Designing a minibinder for desulfoferrodoxin

The target is desulfoferrodoxin from a bacterium of the candidate phyla: MAPLIKKAIDKNNLTDSERKHIPFITRIETEVTVFCGDGITHPMEDDHWIIFIELFKNGESVEKITLKKTDEPKAVFTLADISDTDTITAHAFCNLHGIWESL

The starting binder is: QTESEKKFEEFKKEQEEEAKEKVEEIKKLKDEDKQEQKIQDMYVEWQFKLSARGLDGFVEEFGKFANKLLKEVEEELKNQ

Computed backbone of the complex, before any changes:
């Protein structure tokens, strides 16, 4: 069974919880940076943190980076052969609030 | 107490019992990075199990429970 994946309900009207948890993707050439979140920084604390960030290209997982509680809620991926027509999405897992998908 | 709440209480008891063996295996590892990864794998597996049991409404409550289960282990690992 796949876990529940949470998504923004209305991308034009994000709640604060959605802004904190939705991984925000920035692309520059072959480098993809994913940060939690979109306008609000997610905590990285002993009892509340982002456990991993996973990157998907065209719906397929390409890499998962596990974060330490002392890290920023950020992951940087290097992807060869990324094009403008590729669909890039990310998942972020918050230990308290579940798994969230990028816009 | 609802049926879902009873299922969740049973789930917590099951996971606490199963976690005892995993925790002992984790303590035997000598590599801090491997220990930390194994602990985080437990959190990931719990998300899959919650969904498989129809307990998605208990994600936050279980996360807090999981933190308690692993608090002493995580503190020991920080002091290594």
């Amino acid at each position: 069974m796949a876990p529940l994946i949470k998504k923004a309900i209305d991308k034009n009207n994000l709640t604060d919880s959605e802004r904190k948890h939705i991984p925000f993707i920035t692309r520059i050439e072959t480098e993809v940076t994913v940060f939690c979140g979109d306008g609000i920084t997610h905590p990285m604390e002993d009892d509340h943190w982002i456990i991993f960030i996973e990157l998907f290209k065209n719906g397929e997982s390409v890499e998962k980076i596990t974060l330490k509680k002392t890290d920023e809620p950020k992951a940087v991926f290097t992807l060869a052969d990324i094009s403008d027509t590729d669909t890039i999405t990310a998942h972020a897992f918050c230990n308290l609030h579940g798994i969230w998908e990028s816009l | 107490q609802t049926e879902s709440e009873k299922k969740f209480e049973e789930f917590k008891k099951e996971q606490e019992e199963e976690a005892k063996e995993k925790v002992e295996e984790i303590k035997k590892l000598k590599d801090e990075d491997k220990q930390e990864q194994k602990i985080q794998d437990m959190y990931v597996e719990w998300q899959f199990k919650l969904s498989a049991r129809g307990l998605d409404g208990f994600v936050e409550e279980f996360g807090k429970f999981a933190n308690k289960l692993l608090k002493e282990v995580e503190e020991e690992l920080k002091n290594q």

All structures and effects on binding described here are computed predictions, not laboratory measurements.

1. Is this binder improved by S51E? It appears not; predicted binding worsens greatly. S51, on the binder's second helix, rests against target P3 and hydrogen bonds to the backbone of target L4. Glutamate keeps these contacts, but binder Q37, D56 and V59 lose their packing, so the longer, charged side chain may unsettle the wider fit. The starting binder remains the working design, on which each variant is built until one improves on it.

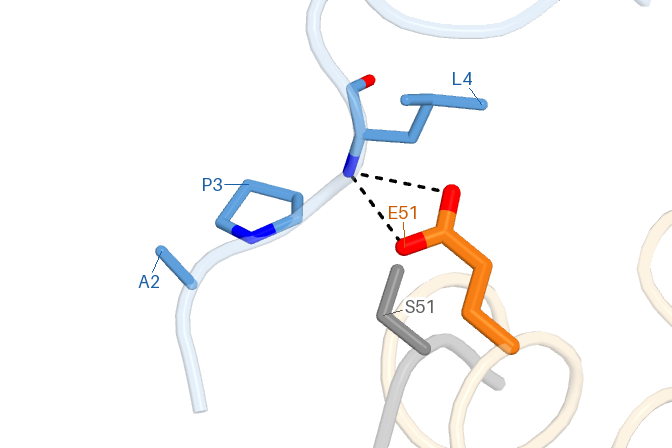
S51E beside target A2, P3 and L4, with the old side chain gray, the new one orange and target residues blue. In every panel, a dashed line is a polar contact in that particular model; the text goes by what most predictions agree on, which may be fewer bonds.

2. Is N67H a gain-of-affinity mutation? No, it reduces predicted affinity. On the binder's third helix, N67 hydrogen bonds to target N95 and the backbone of target D47. Histidine bonds to target D46 instead. Binder K71 gains a salt bridge while E74 and K78 lose theirs, suggesting that the compact amide suits these polar loops better than a ring.

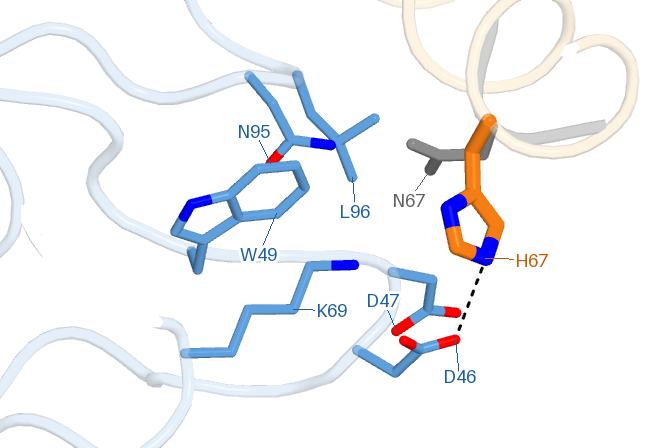
N67H with target D46, D47, W49, K69, N95 and L96.

3. Do Y43D and Q47E together help or harm binding? They harm it severely in the model. In helix 2, binder Y43 lies against target W49, I51, F93 and N95, and binder Q47 also meets target F93. The variant has no reliable placement on the target. Losing an aromatic ring and bringing negative charges to a largely hydrophobic patch could each contribute.

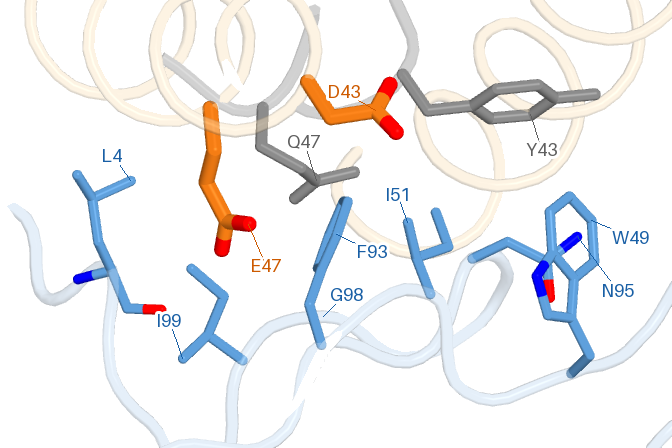
Y43D and Q47E with nearby target residues, including W49, I51, F93 and N95.

4. Is the binder improved by F48Y? It appears not; predicted binding hardly changes. Binder F48, in helix 2, covers M1, A2 and P3 at the target's N-terminus. Tyrosine retains only the proline contact, which suggests some latitude in how this stretch is covered. The working design keeps F48.

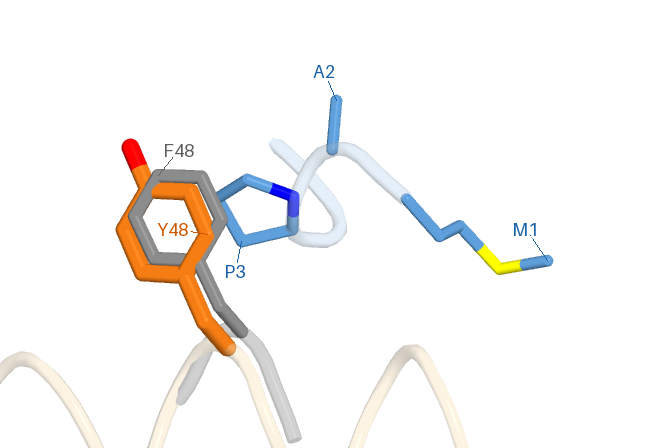
F48Y beside target M1, A2 and P3.

5. Does A52P raise affinity? No, computed affinity falls. Either residue touches target M1, but with proline, binder S51 loses its hydrogen bond to target L4, and binder Y43 and K78 lose contact with target F93 and D46, respectively. Proline lacks the backbone NH that a helix uses and may distort the end of helix 2.

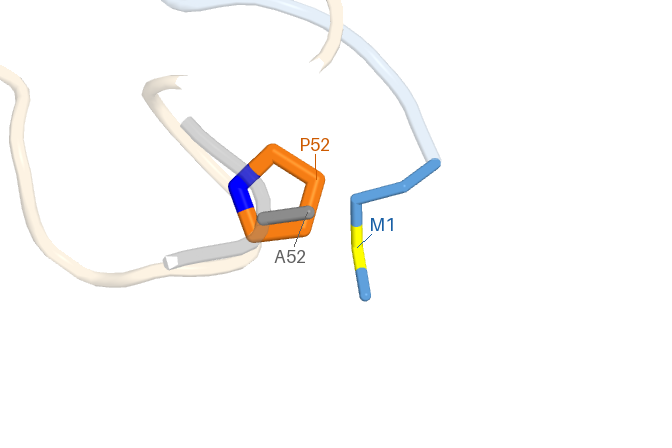
A52P beside target M1.

6. Does pairing F48V with D56A help or harm? It harms predicted binding. Valine still meets target M1 and P3 but misses A2, while alanine in the binder's loop gives up the contact D56 makes with target L4. Both mutations reduce coverage of the target's N-terminus, and their costs cannot be separated here.

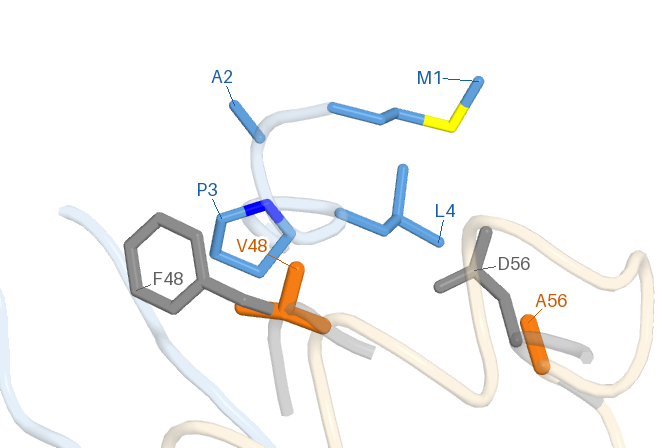
F48V and D56A with target M1, A2, P3 and L4.

7. Is the binder improved by S51F with K64R? It appears not; modelled binding is far weaker, and the complex has no dependable arrangement. A bulky ring may not fit where binder S51 meets target P3 and L4. Binder K64, in helix 3, only grazes target L96 beforehand, but its mutation could share the blame.

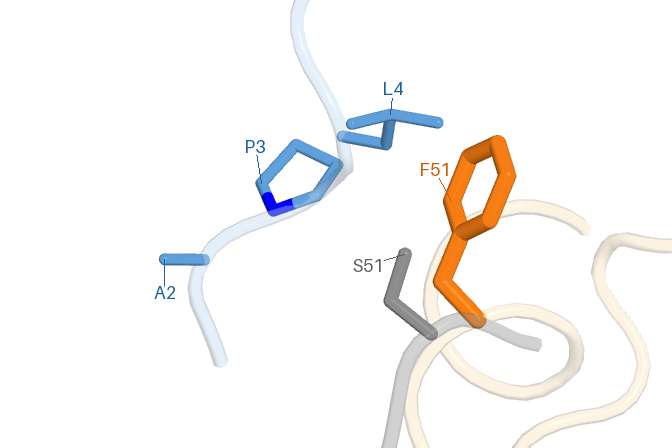
S51F beside target A2, P3 and L4.

8. Do G63M and K64W bring a gain in affinity? No, predicted affinity is about the same. The original helix 3 residues scarcely reach the target. Methionine now lies against target N95 and L96, and tryptophan against target D47 and L96, while binder V59 loses target H97. Added contact need not mean a better design, and neither mutation is kept.

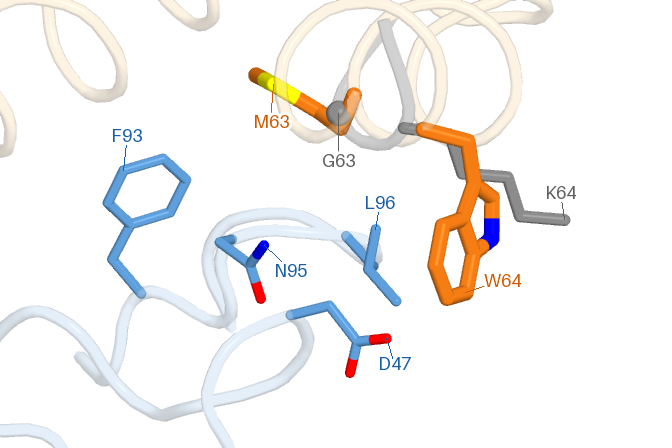
G63M and K64W with target D47, F93, N95 and L96.

9. Does D56E help or harm binding? It is predicted to harm it. The charge is unchanged, yet the longer loop residue slips almost clear of target L4. The hydrogen bond from binder S51 also shifts from the backbone of target L4 to that of A2. Side-chain length therefore seems to matter in this loop.

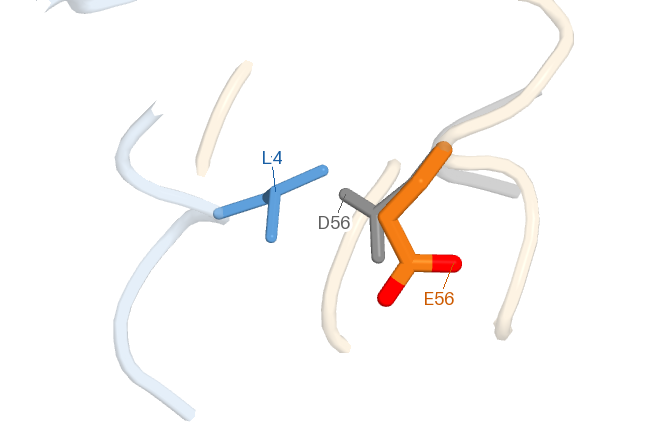
D56E beside target L4.

10. Is the binder improved by E60I? It appears not; predicted binding drops sharply. Binder E60, early in helix 3, rests on target H97 and forms a backbone-to-backbone hydrogen bond with target L96. Isoleucine keeps the packing but loses the bond, and binder V59 leaves target H97. The branched side chain may shift how the helix sits against this loop.

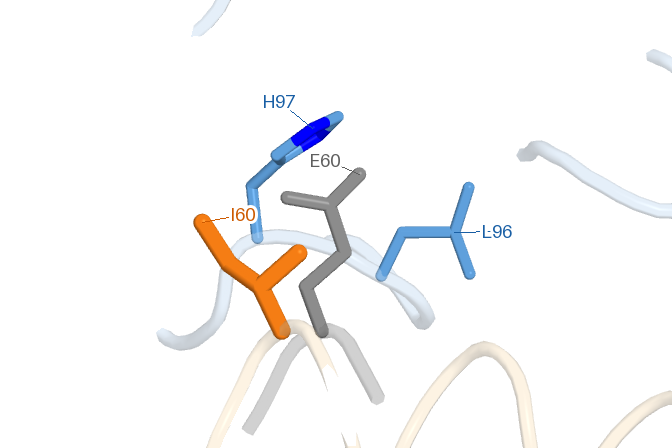
E60I beside target L96 and H97.

11. Is V44F a gain-of-affinity mutation? Yes, predicted affinity improves. Binder V44, in helix 2, touches F52 and F93 on the target's strands. Phenylalanine keeps these partners and also reaches target I99, probably filling the hydrophobic patch more completely. Although binder Q37 no longer packs against target T66, V44F joins the working design.

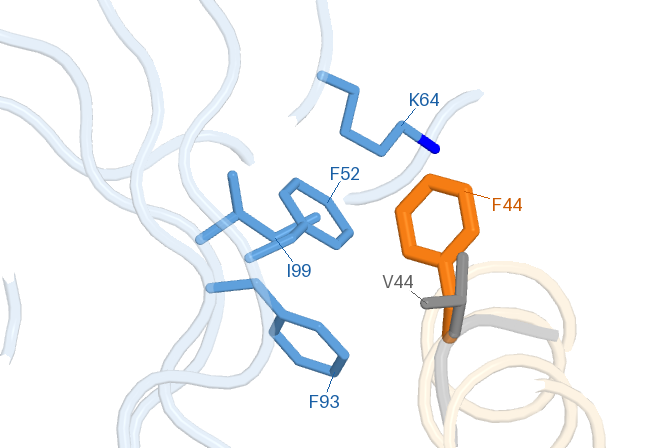
V44F with target F52, K64, F93 and I99.

12. Do Q37S and E60I together help or harm? They do great harm to modelled binding. Serine in helix 2 loses the hydrogen bond from binder Q37 to target T66. Isoleucine loses the hydrogen bonds that E60 makes in the working design, to target H97 and the backbone of target L96. Given variant 10, E60I could explain the drop, leaving the cost of Q37S uncertain.

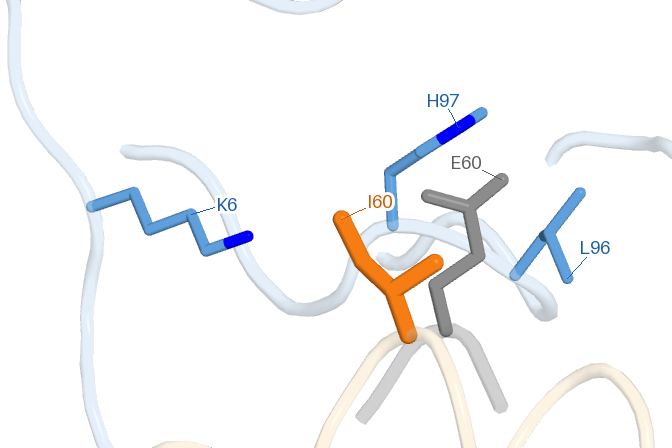
E60I with target K6, L96 and H97.

13. Is the binder improved by D56N with E60R? It appears not; binding is expected to be much weaker. Asparagine loses the contact with target L4. Arginine gives up the hold of E60 on target L96 and H97, merely brushing H48 and L96. Binder S51 also loses its hydrogen bond, suggesting a shift of the binder that cannot be assigned to either mutation alone.

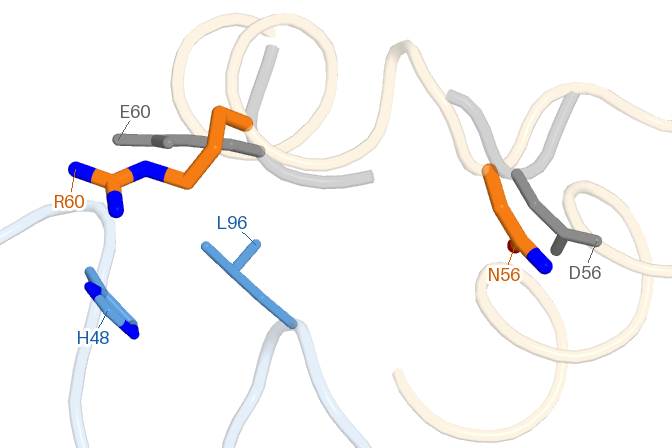
D56N and E60R with target H48 and L96, the old binder overlaid on the new pose.

14. Do N67Q and E74D raise affinity? No, they lower computed affinity. Glutamine keeps the hydrogen bond to the backbone of target D47 but loses the one to target N95. The shorter aspartate loses the salt bridge from binder E74 to target K69. Both helix 3 mutations preserve chemistry while changing reach, so geometry is the likely problem.

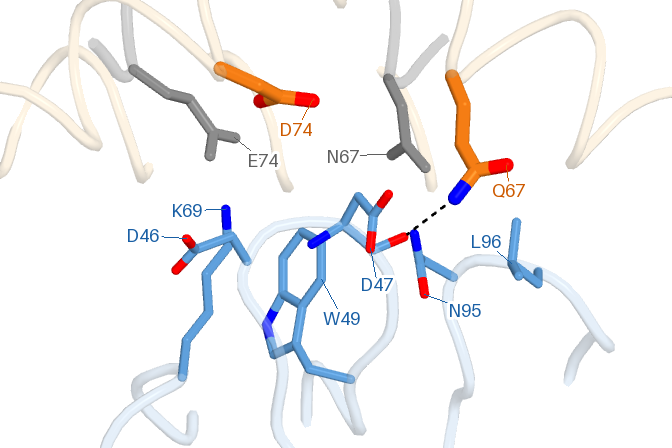
N67Q and E74D with target D46, D47, W49, K69, N95 and L96.

15. Does combining Q40N with F48M help or harm? It helps, according to the prediction. Asparagine stays against target I51 but drops the hydrogen bond to the backbone of target L67. Methionine meets target M1 and P3, where F48 meets A2 and P3, and binder F44 now reaches target P3 too. A shorter residue and a more flexible one may let helix 2 settle better, though neither is tested alone. Both enter the working design.

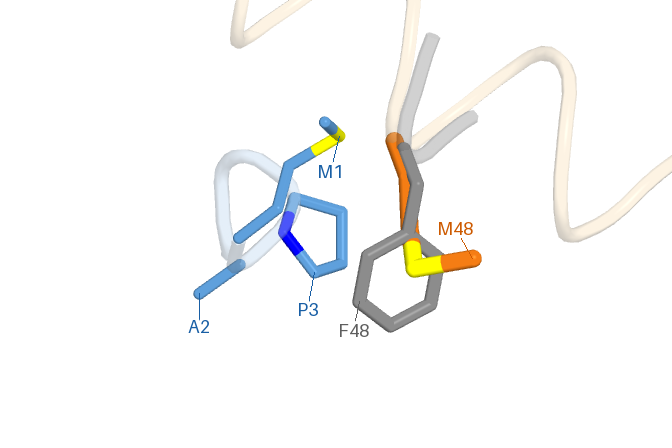
F48M beside target M1, A2 and P3.

16. Is the binder improved by S51E with K68R? It appears not; predicted binding worsens. Glutamate again keeps the contacts with target P3 and L4, while binder E60 loses its hydrogen bond to target H97. Neither lysine nor arginine at binder position 68 engages the target consistently, making S51E the likelier cause.

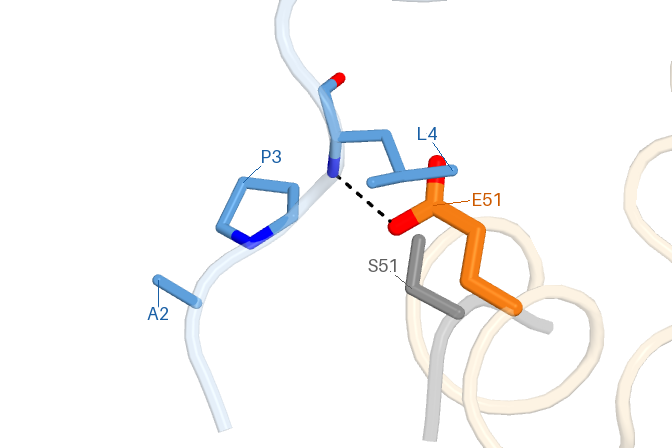
S51E with target A2, P3 and L4.

17. Are F44A and E60R a gain-of-affinity pair? No, modelled affinity decreases. Alanine gives up nearly all the packing of binder F44 against target P3, F52, F93 and I99. Unlike in variant 13, arginine preserves the contacts with target L96 and H97. This points toward the missing ring, although E60R may contribute.

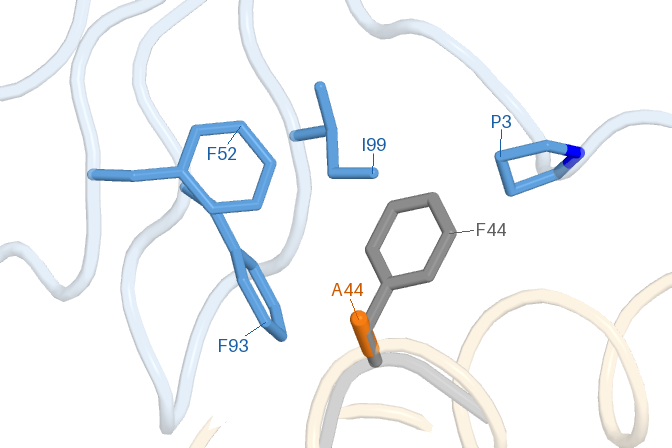
F44A with target P3, F52, F93 and I99.

18. Do M48V and V59L help or harm? Neither, really, in the prediction. Valine maintains the contacts with target M1 and P3. Leucine only skims target K6, L96, H97 and G98, whereas binder V59 sits against H97, and binder E60 loses its hydrogen bond to that histidine. These changes seem tolerated together, but neither mutation is kept.

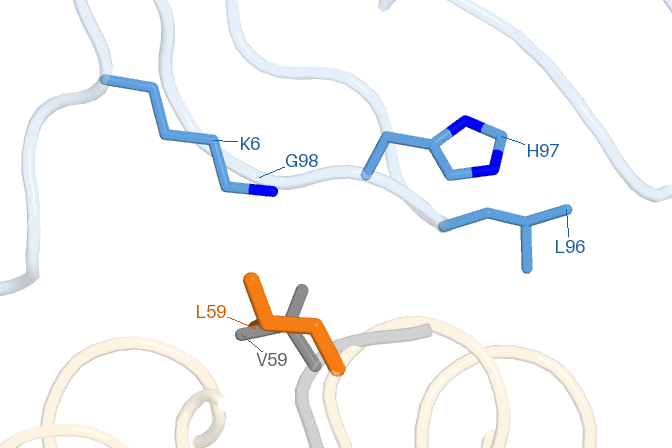
V59L with target K6, L96, H97 and G98.

19. Is the working design improved by S51E alone? It appears not; predicted binding weakens. Glutamate keeps the hydrogen bond to target L4 but leaves target P3. Binder D56 and V59 lose their packing, and binder E60 loses its bond to target H97. As in variant 1, the cost seems to come from disturbing other contacts.

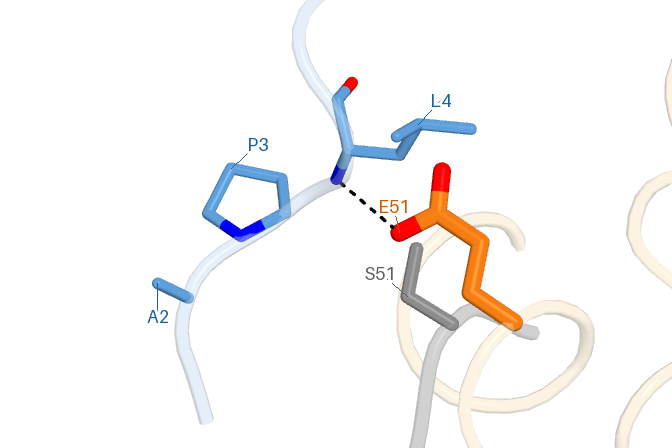
S51E next to target A2, P3 and L4.

The best design overall carries Q40N, V44F and F48M. It is predicted to bind far better than the starting binder, and its interface is modelled with confidence.

Its sequence is: QTESEKKFEEFKKEQEEEAKEKVEEIKKLKDEDKQEQKINDMYFEWQMKLSARGLDGFVEEFGKFANKLLKEVEEELKNQ

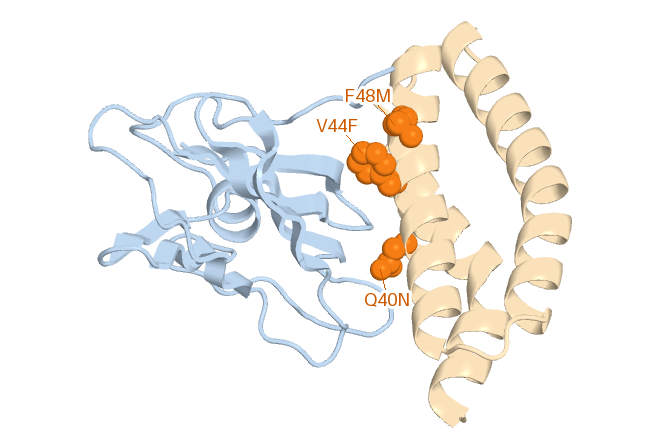
The whole final complex, with the target pale blue, the binder pale orange and the side chains changed by Q40N, V44F and F48M as orange spheres.

The predictions favor a binder whose second helix lays aromatic rings on the target's hydrophobic patch: Y43 against target W49, I51 and F93, and F44 against target P3, F52, F93 and I99. Binder position 48 accepts several largely hydrophobic side chains at the target's N-terminus, with M48 favored in combination with N40.

Around this core, the predictions favor polar residues of the right length. These are binder S51 and D56 at target L4, binder E60 at target L96 and H97, and binder N67 at target D47 and N95. Salt bridges complete the interface, joining binder D33 and E36 to target K68, binder E74 to target K69, and binder K78 to target D46.

The single mutations to avoid are S51E, A52P, D56E, E60I and N67H. Paired mutations also argue, less directly, against acids at binder positions 43 and 47, a ring at 51, and shorter side chains at 44 or 74.